# Designing a minibinder against a cobalamin biosynthesis protein

The target was a cobalamin biosynthesis protein from Gluconobacter wancherniae.

Target sequence: MIIAGIGCRPDAAAEAVVRLVRLSTGVAGQKLDAIAVPYFRYPNAMLALASKQLGVEIICISANALAARQAECPTRSELALRKTGYASVAEGCALAGAGTNSVLVLHRQDGDGVTCALAKCATDEGKKS

Starting binder: MSLKEKIKKLIEEKASNEEHFLEDFAKIERKFYRMAKGNEELEEELEELFQEFFEEYEKKKNQ

Predicted complex (target, then binder):
């Protein structure tokens, strides 16, 4: 299960979200299962439209879930931290949306006012010692 | 006319077609956010209003 975490301004275009997500999944060679968006940006019609165009559902990431994964995110933005309270929105949302033991498969990508990162769910193989 | 009433009127006028609702609503959102460029307080108010109106739409659709 592959989750795309989305960071964006409220005024981002749905087409920009779709374009970056498709580019990101193409780079990673992965089939997308859902987009994960931060609680402070959803619900809104732009993200719902992007979800519809991508043919996947939206996972809304709670404040607690987003905060819990911040320390694990390799990419940090001081602007995002100042604006939203989170330095790593896209990566944090991807990890949170993919589950507790999820891992990033693609670090933050940027394009047209949108950020995107990909994470995958933990598998039974991920419990190997 | 208040900002909320202005937005509500535009949604009723421009986003009344169920078939294109998301596209029409998103177009309205972008228009207002472009108007509010650089005004952080107004951007926050707009986001709250659009979330409220979109939640009403989703609730009605899921009935």
């Amino acid at each position: 299960m592959i989750i795309a975490g989305i960071g964006c301004r409220p005024d981002a275009a749905a087409e920009a979200v779709v374009r970056l997500v498709r580019l990101s999944t193409g780079v990673a060679g992965q089939k997308l299962d859902a987009i994960a968006v931060p609680y402070f940006r959803y619900p809104n019609a732009m993200l719902a439209l992007a979800s519809k165009q991508l043919g996947v559902e939206i996972i809304c990431i709670s404040a607690n879930a987003l905060a819990a994964r911040q320390a694990e995110c390799p990419t940090r933005s001081e602007l995002a931290l100042r604006k939203t309270g989170y330095a790593s929105v896209a990566e944090g949302c991807a990890l949170a949306g993919a589950g507790t033991n999820s891992v990033l498969v693609l670090h933050r990508q940027d394009g047209d006012g949108v950020t995107c990162a990909l994470a995958k769910c933990a598998t039974d193989e991920g419990k190997k010692s | 006319m208040s900002l909320k009433e202005k937005i509500k009127k535009l949604i009723e006028e421009k986003a009344s077609n169920e078939e294109h609702f998301l596209e029409d609503f998103a177009k309205i959102e972008r228009k207002f956010y472009r108007m509010a460029k650089g005004n952080e307080e107004l951007e926050e108010e707009l986001e709250e209003l659009f979330q409220e109106f979109f939640e009403e739409y989703e609730k009605k659709k899921n009935q």

All structures and binding outcomes here were computed, and none came from an assay.

## Helix 3 and the preceding loop

The first candidate changed the binder from K to A at position 27 and E to N at position 47. Predicted affinity improved, making this the working design. Position 27 had no steady target contact either way. E47 had rested against target P10 and formed a salt bridge with target R41, whereas the shorter, neutral N47 hydrogen-bonded to the backbone of target F40.

Binder A26, E29 and R30 also gained contacts, including a hydrogen bond from R30 to the backbone of target D11, while binder E43 and Q51 each lost a polar interaction. Helix 2 may have seated better, though neither substitution was tested alone.

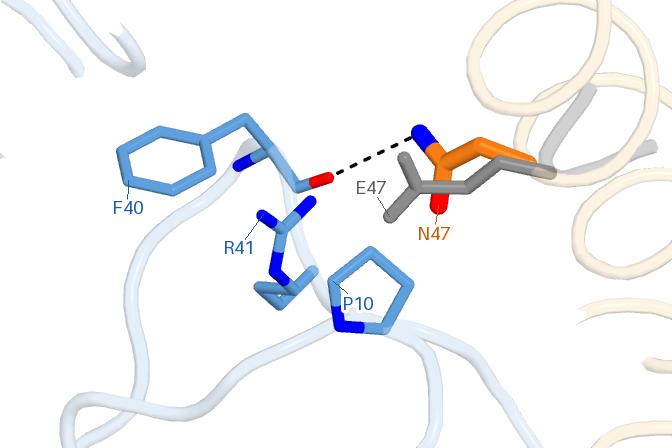
E to N at position 47, with the old side chain gray, the new one orange and target P10, F40 and R41 blue. In every panel, a dashed line is a polar contact in that particular model; only those that persist from model to model count as bonds in the text.

With K to R at position 8, E to D at position 40 and F to Y at position 54, the next candidate was predicted to roughly match the working design, which stayed. R8 made no steady contact, and Y54 covered the same target residues as F54. D40 gained a salt bridge to target K83, perhaps offset by the loss of binder N47's hydrogen bond.

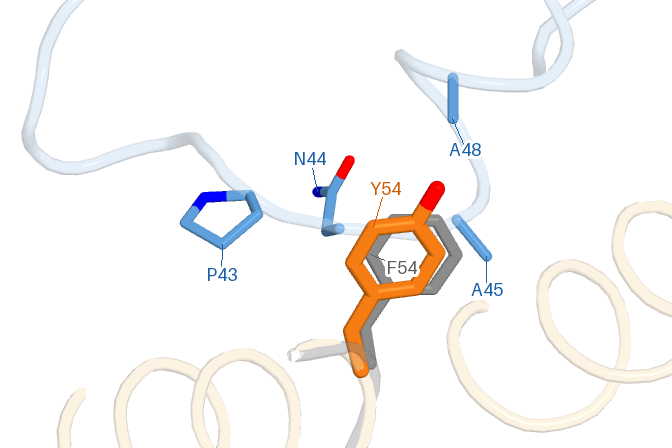
F to Y at position 54, beside target P43, N44, A45 and A48.

Pairing K to R at position 37 with F to Y at position 54 brought no predicted gain or loss, and was set aside. R37 added a salt bridge to target D11 but, like the lysine, sat near the positive charge of target R9. The ring at position 54 again kept its partners.

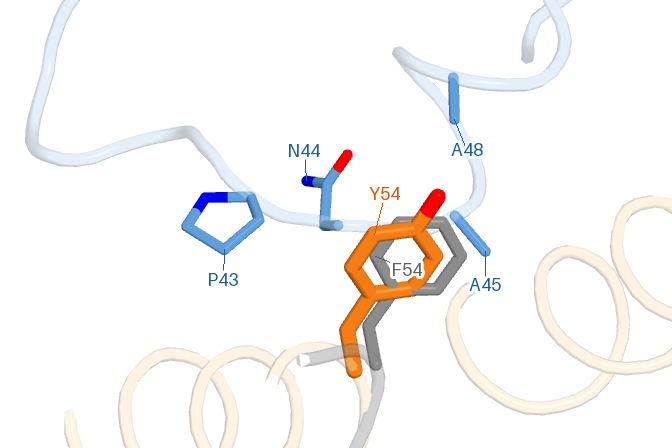
F to Y at position 54, with target P43, N44, A45 and A48.

## Helix 2 and its surroundings

Introduced together, I to V at position 7, N to Q at position 17 and R to K at position 34 compromised the computed affinity and were discarded. R34 had only grazed target D11, and none of the new residues made steady contact, so the interface offered little explanation.

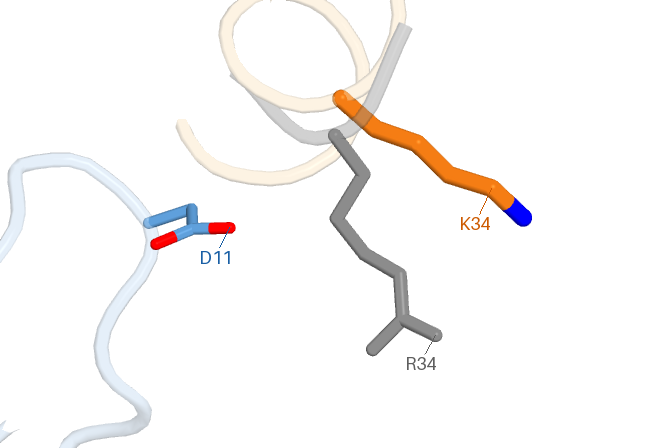
R to K at position 34, near target D11.

Next came L to I at position 22 and R to L at position 30. The outcome was a large decline in predicted binding. I22 kept target A48 and L49 but lost target K52. R30 had hydrogen-bonded to the backbone of target D11 and leaned on target A13, while leucine, whose side chain cannot donate a hydrogen bond, did neither. Either substitution could have been responsible, and neither was kept.

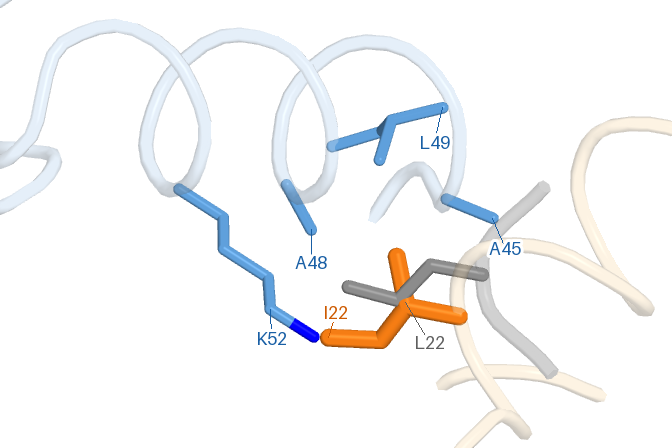
L to I at position 22, among target A45, A48, L49 and K52.

By the model's reckoning, L to R at position 22 with N to M at position 47 made a far weaker binder than the working design. The complex could not be placed reliably, so there were no new contacts to read. Plausibly, a charge fitted poorly against target A48 and L49, and methionine could not replace asparagine's hydrogen bond to target F40.

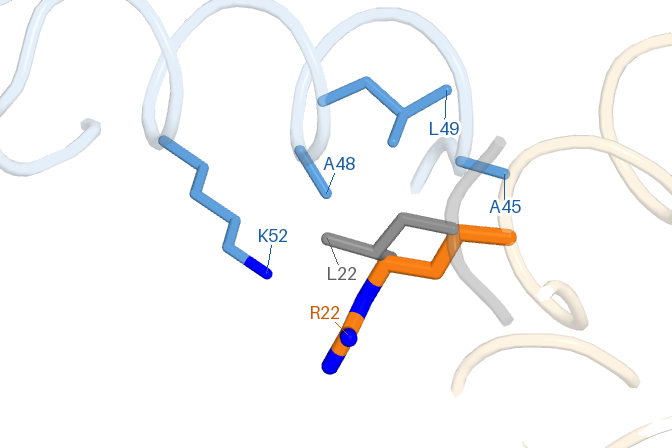
L to R at position 22, with target A45, A48, L49 and K52.

## The loop between helices 2 and 3

After K to R at position 37 and E to V at position 55, predicted affinity improved, and both substitutions entered the working design. R37 again bridged to target D11, V55 lay against target P43 as the glutamate had, and binder E40 gained a salt bridge to target R82. Since R37 had brought no gain alongside Y54, a nonpolar valine beside the proline ring may have helped, although no candidate isolated it.

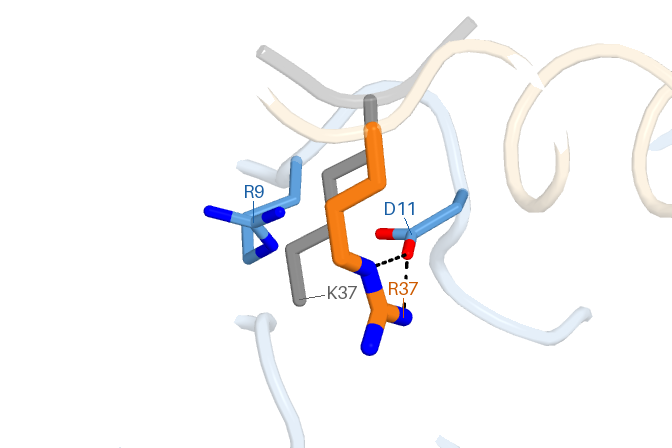
K to R at position 37, near target R9 and D11.

Against a candidate with L to M at position 22 and R to I at position 37, the working design remained the better predicted binder. M22 touched target A45 and L49, giving up leucine's contacts with target A48 and K52. The uncharged I37 escaped the likely repulsion from target R9 but forfeited the bridge to target D11. Binder E40 and N47 lost their polar contacts too.

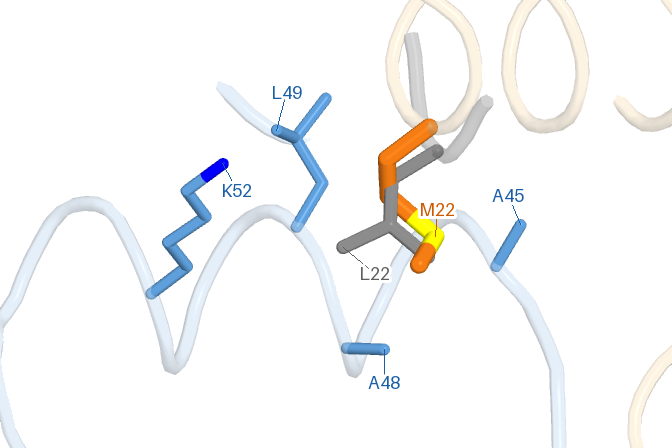
L to M at position 22, among target A45, A48, L49 and K52.

## The face meeting target P43 to L49

The candidate with A to F at position 26 and Q to Y at position 51 was dropped, with far worse predicted binding. F26 additionally reached target L49. Y51 exchanged a hydrogen bond to the backbone of target F40, which Q51 had by then regained, for one to target Y42, and packed more widely.

However, the binder shifted, and its L22, E23 and E29 lost interactions, including E29's hydrogen bond to the backbone of target A45. The larger rings probably made their contacts at the expense of the existing fit.

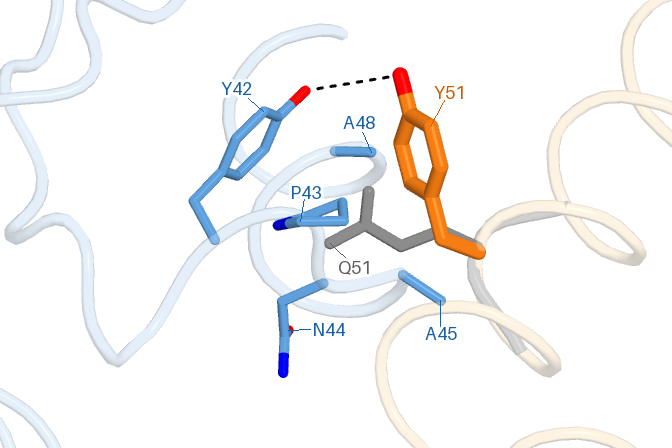
Q to Y at position 51, with the old binder laid onto the new pose near target Y42, P43, N44 and A48.

Introducing L to M at position 22 and F to L at position 25 lowered the modelled affinity, so neither was retained. M22 again traded target A48 and K52 for A45. L25 still met target A45, but binder A26 lost target M46. Both candidates carrying M22 had fallen behind, suggesting that branched leucine fitted this patch better than flexible methionine.

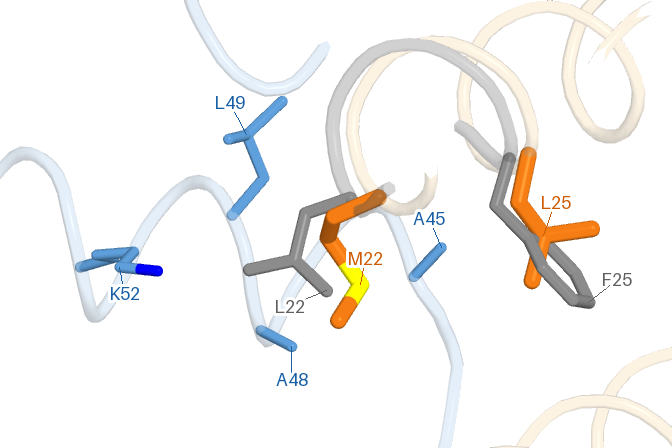
L to M at position 22 and F to L at position 25, facing target A45, A48, L49 and K52.

The following candidate combined F to V at position 25, R to A at position 30 and F to L at position 54. Predicted binding declined sharply, and it was rejected. V25 still touched target A45, but L54 no longer reached target A48, and A30 lost target D11 and A13. Smaller side chains and a missing hydrogen bond probably outweighed the few contacts gained elsewhere.

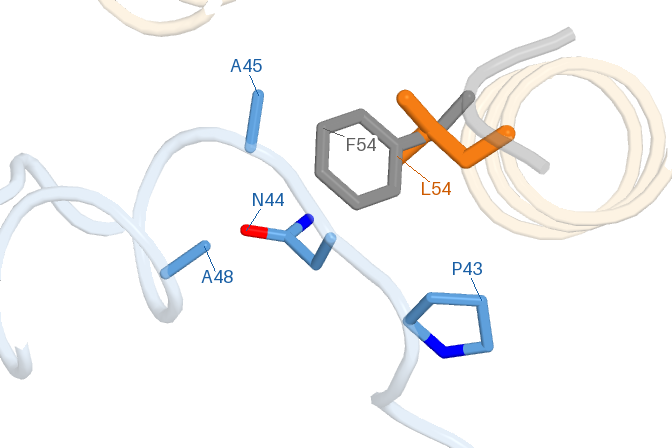
F to L at position 54, beside target P43, N44, A45 and A48.

## Polar side chains along helix 2

The model rated R to F at position 30 with Q to Y at position 51 far weaker than the working design. F30 merely brushed target D11 and A13, and Y51 kept only target P43. Both positions thus lost hydrogen bonds to the target backbone, which the aromatic rings apparently could not make up for. Binder A26, N47 and F54 also lost contacts.

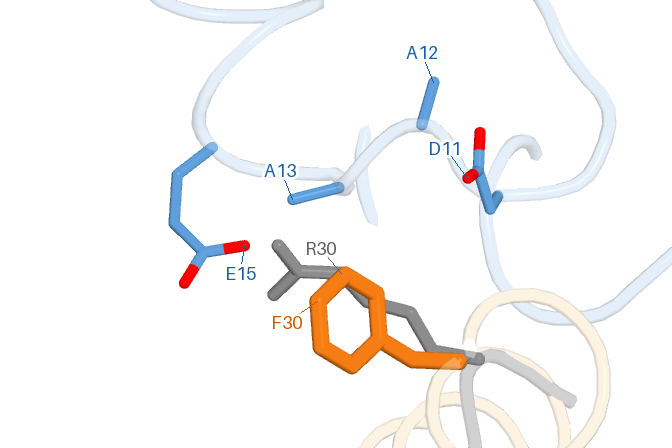
R to F at position 30, near target D11, A12, A13 and E15.

Predicted affinity after E to I at position 29 and R to H at position 30 was greatly reduced, and the pair was discarded. No dependable pose emerged. E29 had hydrogen-bonded to the backbone of target A45 and M46. A carboxylate suits the exposed NH groups at the start of a helix, so isoleucine probably removed an anchor, while histidine may have lacked arginine's reach toward target D11.

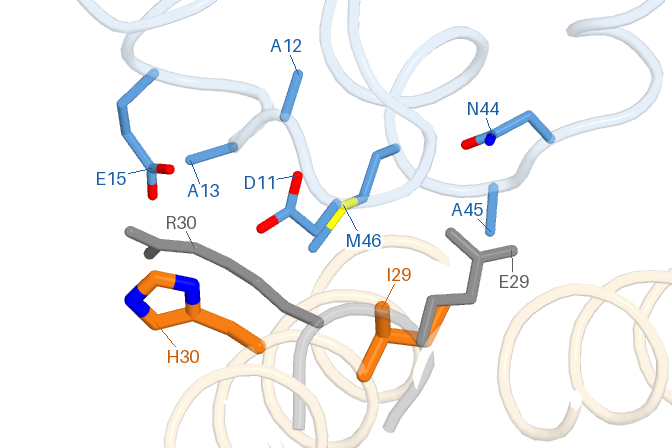
E to I at position 29 and R to H at position 30, with target D11, A13, N44, A45 and M46.

## Helix 3 and the outer positions

With R to K at position 34, F to Y at position 54 and K to V at position 61, the next candidate was predicted to outperform the working design, and replaced it. The contacts did not explain why. K34 only grazed target D11, V61 had no steady partner, and Y54 kept target P43, N44 and A45 but lost A48. Binder E40 also lost its bridge to target R82. Y54 and K34 had each appeared earlier without a gain, so no single substitution could take the credit.

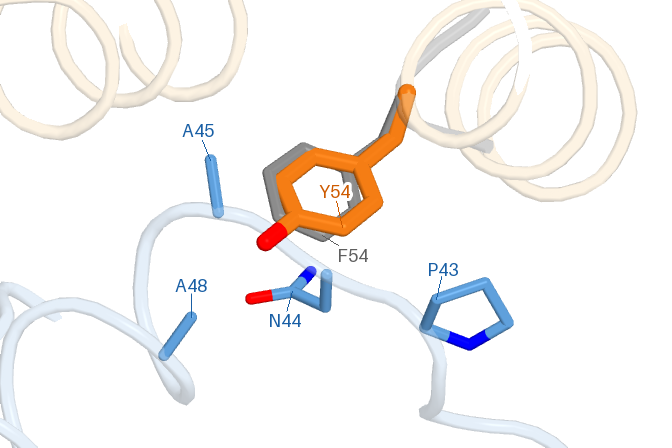
F to Y at position 54, alongside target P43, N44, A45 and A48.

The candidate carrying K to R at position 8, L to V at position 10 and N to Q at position 17 was dropped for worse predicted binding. None of these positions steadily touched the target, yet binder R30 and R37 lost their polar bonds to target D11, suggesting an indirect effect through the fold. Q17 had now appeared in two losing candidates, though never alone.

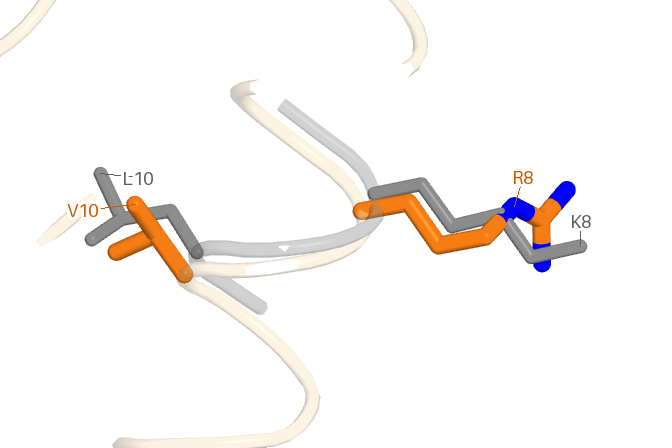
K to R at position 8 and L to V at position 10, with no target residue close enough to draw.

Introducing I to V at position 7, E to D at position 40 and E to V at position 48 roughly conserved the predicted affinity, and the working design stood. Binder positions 7 and 48 had no steady target contact before or after, and the shorter D40 preserved the salt bridge that E40 now made with target K83.

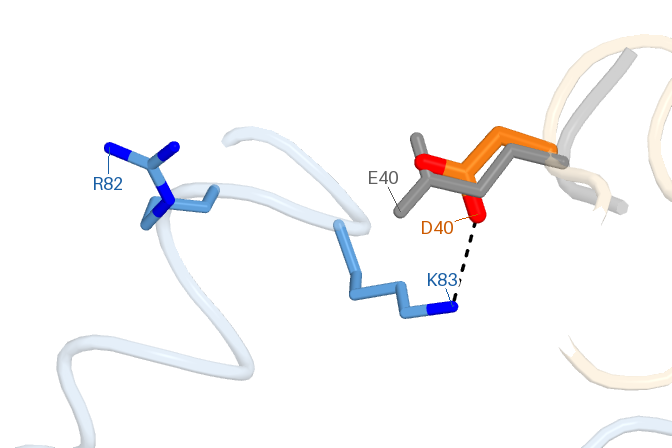
E to D at position 40, near target R82 and K83.

## The whole interface

The best design was predicted to bind far better than the start. It carried K to A at position 27, R to K at position 34, K to R at position 37, E to N at position 47, F to Y at position 54, E to V at position 55 and K to V at position 61.

Final binder: MSLKEKIKKLIEEKASNEEHFLEDFAAIERKFYKMARGNEELEEELNELFQEFYVEYEKKVNQ

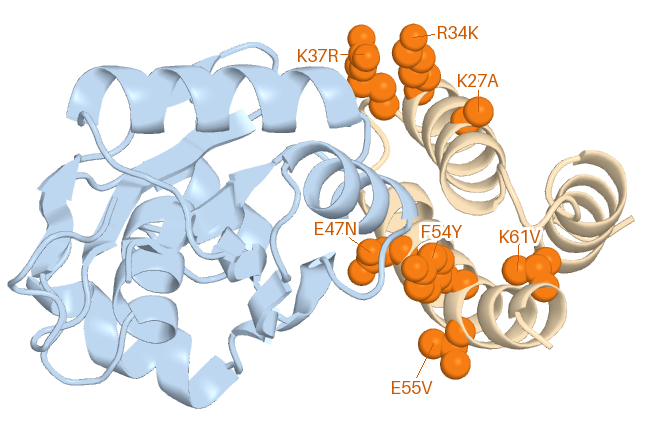
The final complex, with the target pale blue, the binder pale orange and side chains that differ from the start as orange spheres.

Because substitutions always came in groups, the preferences at individual positions remained inferences. The predictions favored a snug nonpolar face against target P43 to L49, built from binder L22 and F25, a small residue at position 26 and an aromatic ring, F or Y, at position 54.

Around that face, they favored side chains able to hydrogen-bond to the target backbone: binder E29 to target A45 and M46, binder R30 to target D11, and binder N47 and Q51 to target F40. At the edge, binder R37 complemented target D11, and either acid at position 40 could pair with target K83.

The predictions argued against replacing binder L22, E29 or R30, putting bulky rings at positions 26 and 51, or shrinking those at positions 25 and 54. Even conservative substitutions away from the interface sometimes cost predicted affinity.